Student: The target is the archaeal large ribosomal subunit protein eL20.

Target sequence: MLSIYRVSGKFRMGEFIQKFSIEVIAENEDKAKEYTYSILGSKHKVKRYHIWIQDIQKISPDEAEDPRVAFKYKLLTEGQIVQ

Starting nanobody, numbered sequentially: QVQLVESGGGSAQPGGSLRLSCAVSGSTLRISAMGWFRQAPGKQRELVARILVGRSKINYADSVKGRFTISRDNGWNTVYLQSNSLKPEDSAVYYCNVSARPAGSGIKFEYWGQGTQVTVSS

Folding the sequences together gives this model.
Amino acid sequence: MLSIYRVSGKFRMGEFIQKFSIEVIAENEDKAKEYTYSILGSKHKVKRYHIWIQDIQKISPDEAEDPRVAFKYKLLTEGQIVQ
Amino acid sequence: QVQLVESGGGSAQPGGSLRLSCAVSGSTLRISAMGWFRQAPGKQRELVARILVGRSKINYADSVKGRFTISRDNGWNTVYLQSNSLKPEDSAVYYCNVSARPAGSGIKFEYWGQGTQVTVSS
């Protein structure tokens, strides 16, 4: 069952600590964490030990702030794909 | 590089007013929210007022309702705080906060100004 997760926290970028929030589609919280680590590592070259996830919240599509995530979720679920 | 520049702080007498401004510059951002937080010595930083862009929702701390008004320009490049009927308890460093996604990014960041001091004499 896919859900939208809002993952927030902070990561170290050189001498700076940057707060972040991201919305990901995942099967569960553990997968949502893994996707978050991958995205931050890929886009910002940040090692996992310099990423501190502070909150993970399952949200409805109506609560999503990223329209691309809301749209993708609707495509995946309105096409009745269960993965 | 994103910069938030606060202005309008300073000293006021009780019952006076100050208008704070915060200009956002440096990069193209998709703004999700803009607002003001404050922190007095020995206290935790607290929300004062915040505008959520997509929902057109405004939140105020109970302690400032009816006295403070948050607003913004049409382009979402500047957020304002009109602070009326000031009290000594309003003395604090006021921080501008912007929640936004840089262009081409799905990651929302929190951006903070350096703060501006507001002092209301007792």

Tutor: All structures and binding effects here come from computation, not from measurement.

Student: What does R to E at position 30 of the nanobody's CDR1 do?

Tutor: That candidate ranks about level with the start, which remains the current lead. The starting design cannot be placed reliably on the target, and E30 finds no consistent partner there.

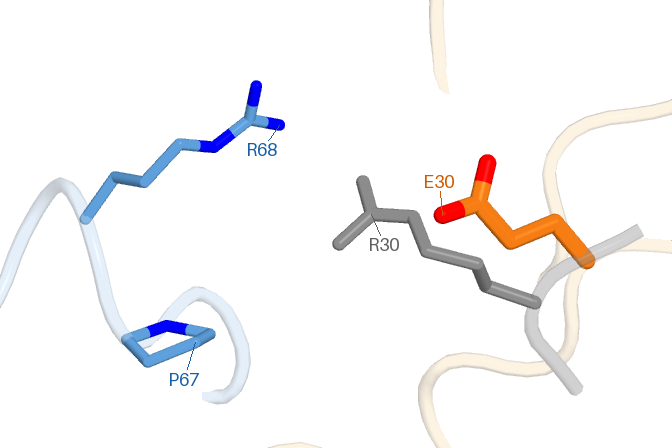
R to E at position 30 near target P67 and R68, with the old side chain gray, the new one orange and target residues blue. Here and below, any dashes link polar atoms that lie close in one sampled model; the text goes by what most predictions agree on, which may be fewer bonds.

Student: And F to K at position 109, in CDR3?

Tutor: It is a poorer predicted binder and is dropped. An aromatic ring gives way to a flexible, charged chain, but neither design has a trustworthy pose, so contacts cannot explain the decline.

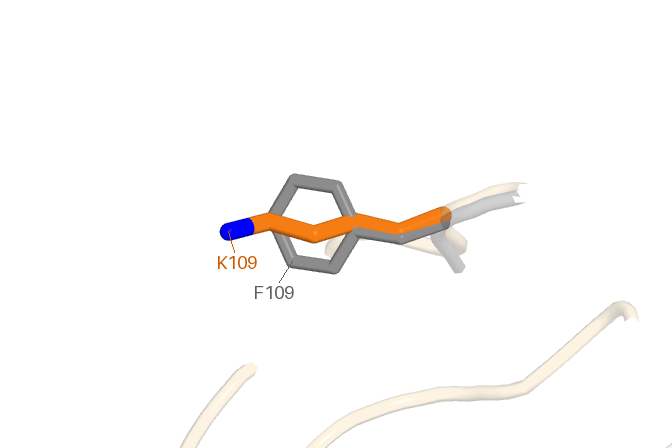
F to K at position 109, with the old binder laid onto the new pose and no target residue close enough to draw.

Student: What about R to D at position 30?

Tutor: Predicted binding is essentially unchanged, so the start stays. Like glutamate, the shorter aspartate makes no lasting contact with the target, which suggests that charge here matters little.

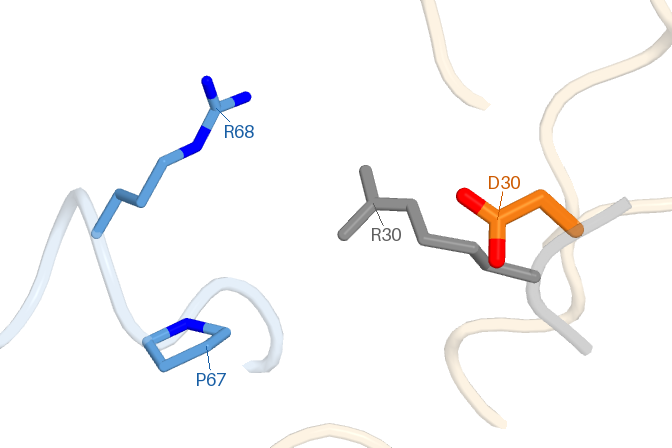
R to D at position 30, shown with target P67 and R68.

Student: How does E to I at position 110, in CDR3, fare?

Tutor: The modelled interface improves, making this the current lead. There is now a credible pose, in which I110 lies against target K19, F20 and S21 and forms a backbone-to-backbone hydrogen bond with K19. Isoleucine favors extended backbones, which may help CDR3 line up along this target strand in the present sequence.

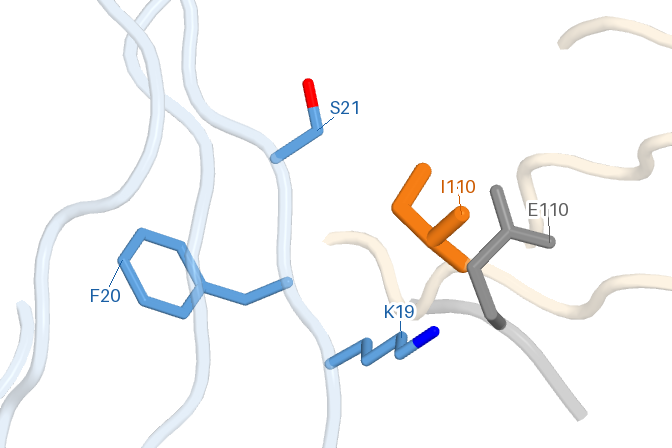
E to I at position 110 beside target K19, F20 and S21.

Student: What happens with R to G at position 50, in CDR2?

Tutor: It is predicted to diminish binding sharply, and is discarded. R50 forms a salt bridge with target E65, despite sitting near the similarly charged target R6. With glycine, the pose becomes uncertain. The lost bridge may contribute, but so may removing a whole side chain and loosening the backbone.

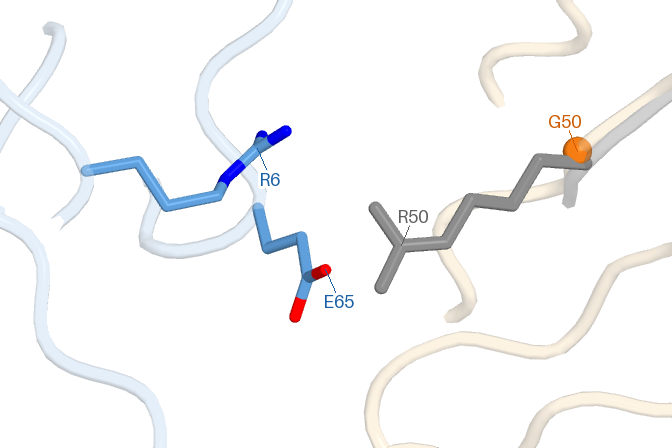
R to G at position 50, with the variant laid onto the earlier pose beside target R6 and E65.

Student: And I to V at position 107, in CDR3?

Tutor: This is a better predicted binder and becomes the current lead. I107 rests against target F11, L40 and H44, while V107 keeps only L40 from that group. Lost contacts don't explain a gain, though a smaller hydrophobic side chain might let the loop sit more comfortably.

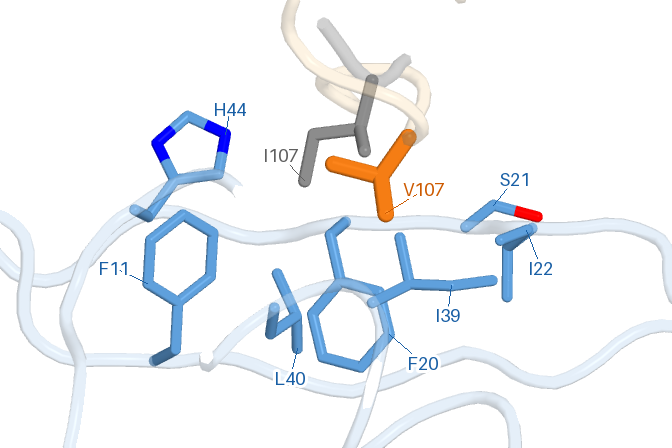
I to V at position 107 among target residues including F11, F20, L40 and H44.

Student: What does K to I at position 57, in CDR2, do?

Tutor: The ranking hardly moves, and K57 stays. The lysine makes a salt bridge with target D62 and a hydrogen bond to its backbone, whereas isoleucine has no stable contact. Those bonds appear dispensable, perhaps because water competes well for exposed charges.

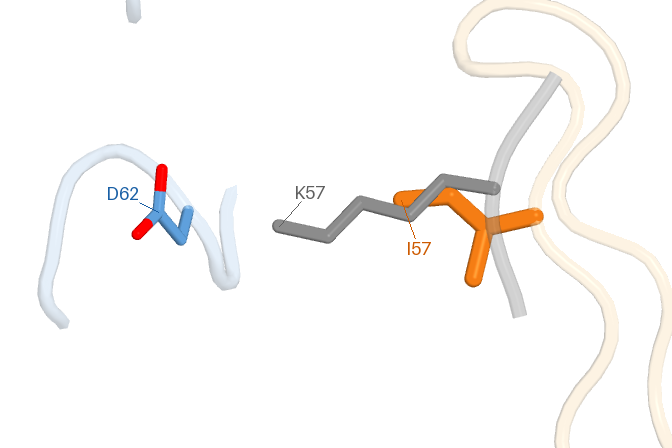
K to I at position 57 beside target D62.

Student: How about S to A at position 32, in CDR1?

Tutor: The modelled interaction gets stronger, so A32 joins the current lead. S32 only grazes target E65, and the alanine has no regular contact at this stage. The contacts leave the gain unexplained.

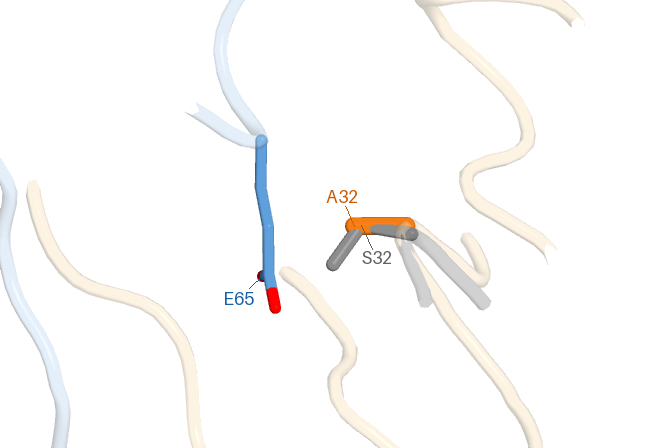
S to A at position 32 near target E65.

Student: And Y to R at position 111, in CDR3?

Tutor: It ranks far worse and is rejected. Y111 just brushes target Q18, while R111 has no steady partner; elsewhere, the binder's K57 comes to rest against target D62. So small a lost contact hardly accounts for the drop. The ring may instead support the nanobody's own loop.

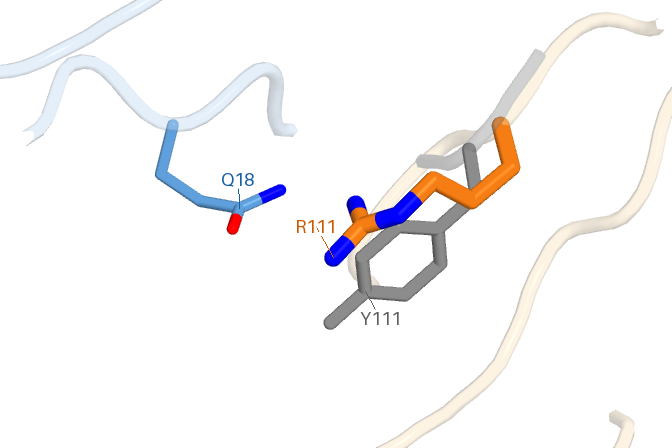
Y to R at position 111 near target Q18.

Student: What about two CDR3 changes together, G to R at position 106 and K to A at position 108?

Tutor: The pair is predicted to boost binding, and both enter the current lead. G106 only skims target I22, whereas R106 leans on it and hydrogen-bonds to the backbone of target E23. Arginine suits both jobs, with its hydrocarbon stem and polar tip. A108 gives up the lysine's salt bridges to target E23 and E65 but keeps the backbone pairing with target S21. The binder's R101 also gains contact with target D66. Neither change is tested alone, so neither can take the credit.

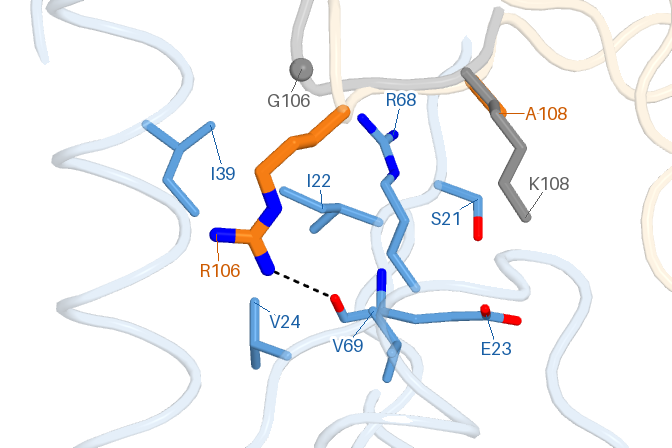
G to R at position 106 and K to A at position 108, with target residues including S21, I22, E23 and I39.

Student: What does F to Y at position 109 do?

Tutor: The modelled interface is about as good as before, so F109 stays. Either ring nestles against target F11, M13, Q18 and H44, suggesting that the hydroxyl adds little. Elsewhere, binder L52 gains contact with target E63, and binder S105 swaps a hydrogen bond to target H44 for one from its backbone to target R68. The binder also loses the R106 bond to target E23 and the V107 contact with target F20.

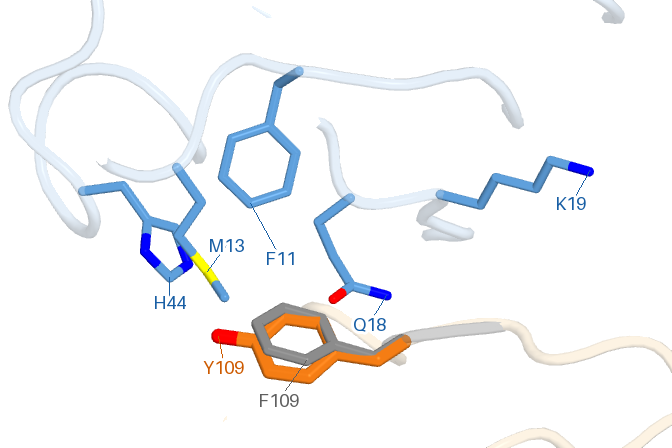
F to Y at position 109 among target F11, M13, Q18, K19 and H44.

Student: And Y to F at position 111?

Tutor: It ranks about the same, leaving the current lead as it is. Both rings touch target Q18 only lightly, though the binder's R101 loses a salt bridge with target D66. Set beside the arginine result, this suggests that the ring matters more than its hydroxyl.

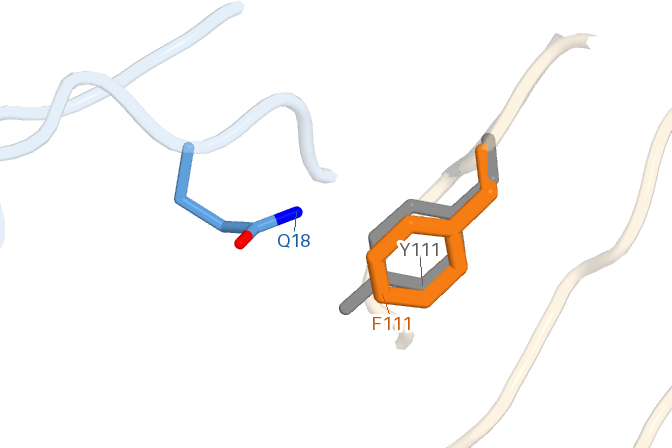
Y to F at position 111 near target Q18.

Student: How does I to E at position 110 fare?

Tutor: It ranks better and becomes the current lead. E110 keeps isoleucine's backbone bond to target K19 and its contacts with K19, F20 and S21, and adds a hydrogen bond to S21. Elsewhere, binder A32 meets target E65, L52 meets target E63, and N59 bonds to the backbone of target D62. Meanwhile, target E65 loses its contact with binder A33, its salt bridge with R50 and its hydrogen bond with S99.

Student: But doesn't that undo an earlier change?

Tutor: Yes, and the surrounding sequence now differs. One reading is that isoleucine helps while the pose is unsettled, and glutamate's extra hydrogen bond pays off once other changes hold the loop in place.

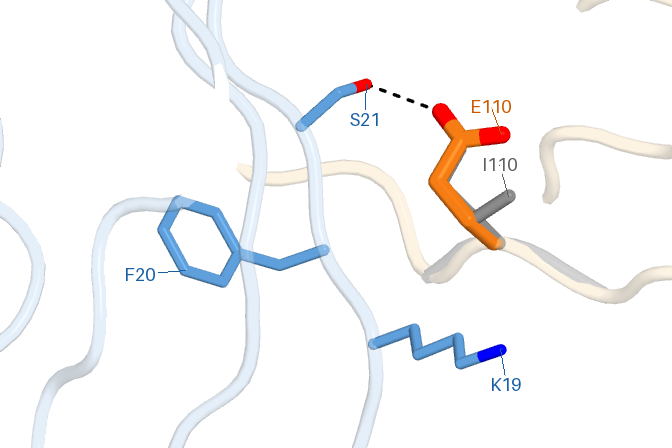
I to E at position 110 beside target K19, F20 and S21.

Student: What does F to Y at position 109 do in this background?

Tutor: Predicted binding again holds level, and F109 is kept. Both rings sit against target F11, M13, Q18 and H44, so this patch seems to accept either.

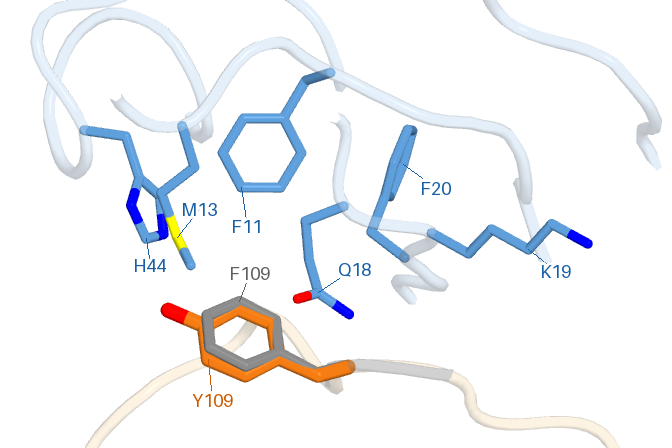
F to Y at position 109, with target residues including F11, M13, Q18 and H44.

Student: And S to A at position 105, in CDR3?

Tutor: The modelled interaction is much the same, so S105 stays. The hydrogen bond to target R68 comes from the binder's backbone, and alanine preserves it. Binder R106 now lies near the similarly charged R68, with no evident net cost.

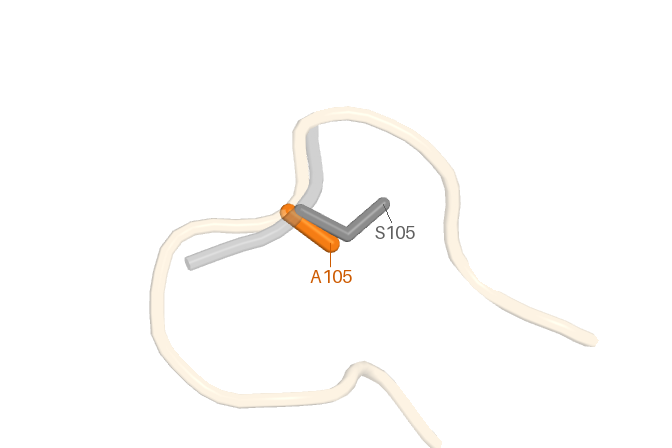
S to A at position 105, with no target residue close enough to draw.

Student: What about S to R at position 105 together with F to D at position 109?

Tutor: The modelled interface deteriorates badly, and neither change is kept. S105's backbone bond to target R68 and F109's contacts with target F11, M13, Q18 and H44 give way to an uncertain pose. Aspartate plausibly suits that largely nonpolar patch poorly, in keeping with the lysine result, but R105 might also repel R68. This candidate cannot separate the two effects.

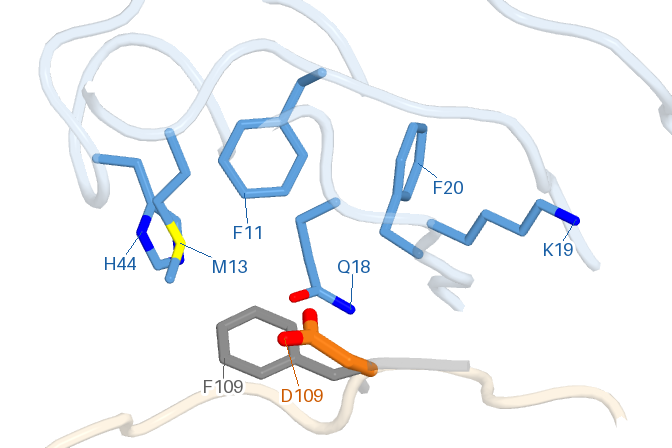
F to D at position 109, with the variant laid onto the earlier pose among target residues including F11, M13, Q18 and H44.

Student: Which design comes out best overall?

Tutor: The current lead, which ranks far better than the start and has a confidently predicted interface. It carries S to A at position 32, G to R at position 106, I to V at position 107 and K to A at position 108, with position 110 back at glutamate.

Final sequence: QVQLVESGGGSAQPGGSLRLSCAVSGSTLRIAAMGWFRQAPGKQRELVARILVGRSKINYADSVKGRFTISRDNGWNTVYLQSNSLKPEDSAVYYCNVSARPAGSRVAFEYWGQGTQVTVSS

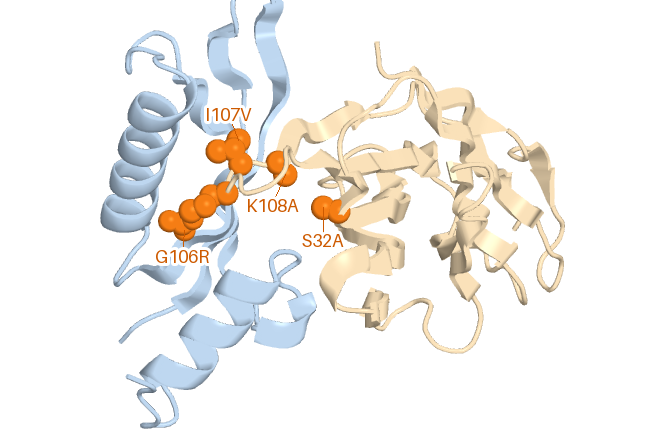
The whole final complex, with the target pale blue, the binder pale orange and side chains that differ from the start as orange spheres.

Student: So what does this target want from a binder?

Tutor: The predictions favor a CDR3 running along the target strand, with the backbones of binder positions 108 and 110 bonded to target S21 and K19. They favor an aromatic ring at 109 against target F11, M13, Q18 and H44, and a compact valine at 107 against target F20 and L40. Arginine at 106, reaching target I22, E23 and I39, is favored as a pair with alanine at 108. Glutamate at 110 is preferred in this final setting, and alanine is preferred over serine at 32.

A more polar region adds modelled support. Binder R101 forms salt bridges with target E65 and D66, the backbones of G104 and S105 bond to target R68, and the CDR2 residues L52, R55, K57 and N59 meet the target from P61 to P67, although K57 appears replaceable.

The predictions argue against charge at 109, arginine in place of the ring at 111, and glycine at 50, even though R50 ends up without its salt bridge.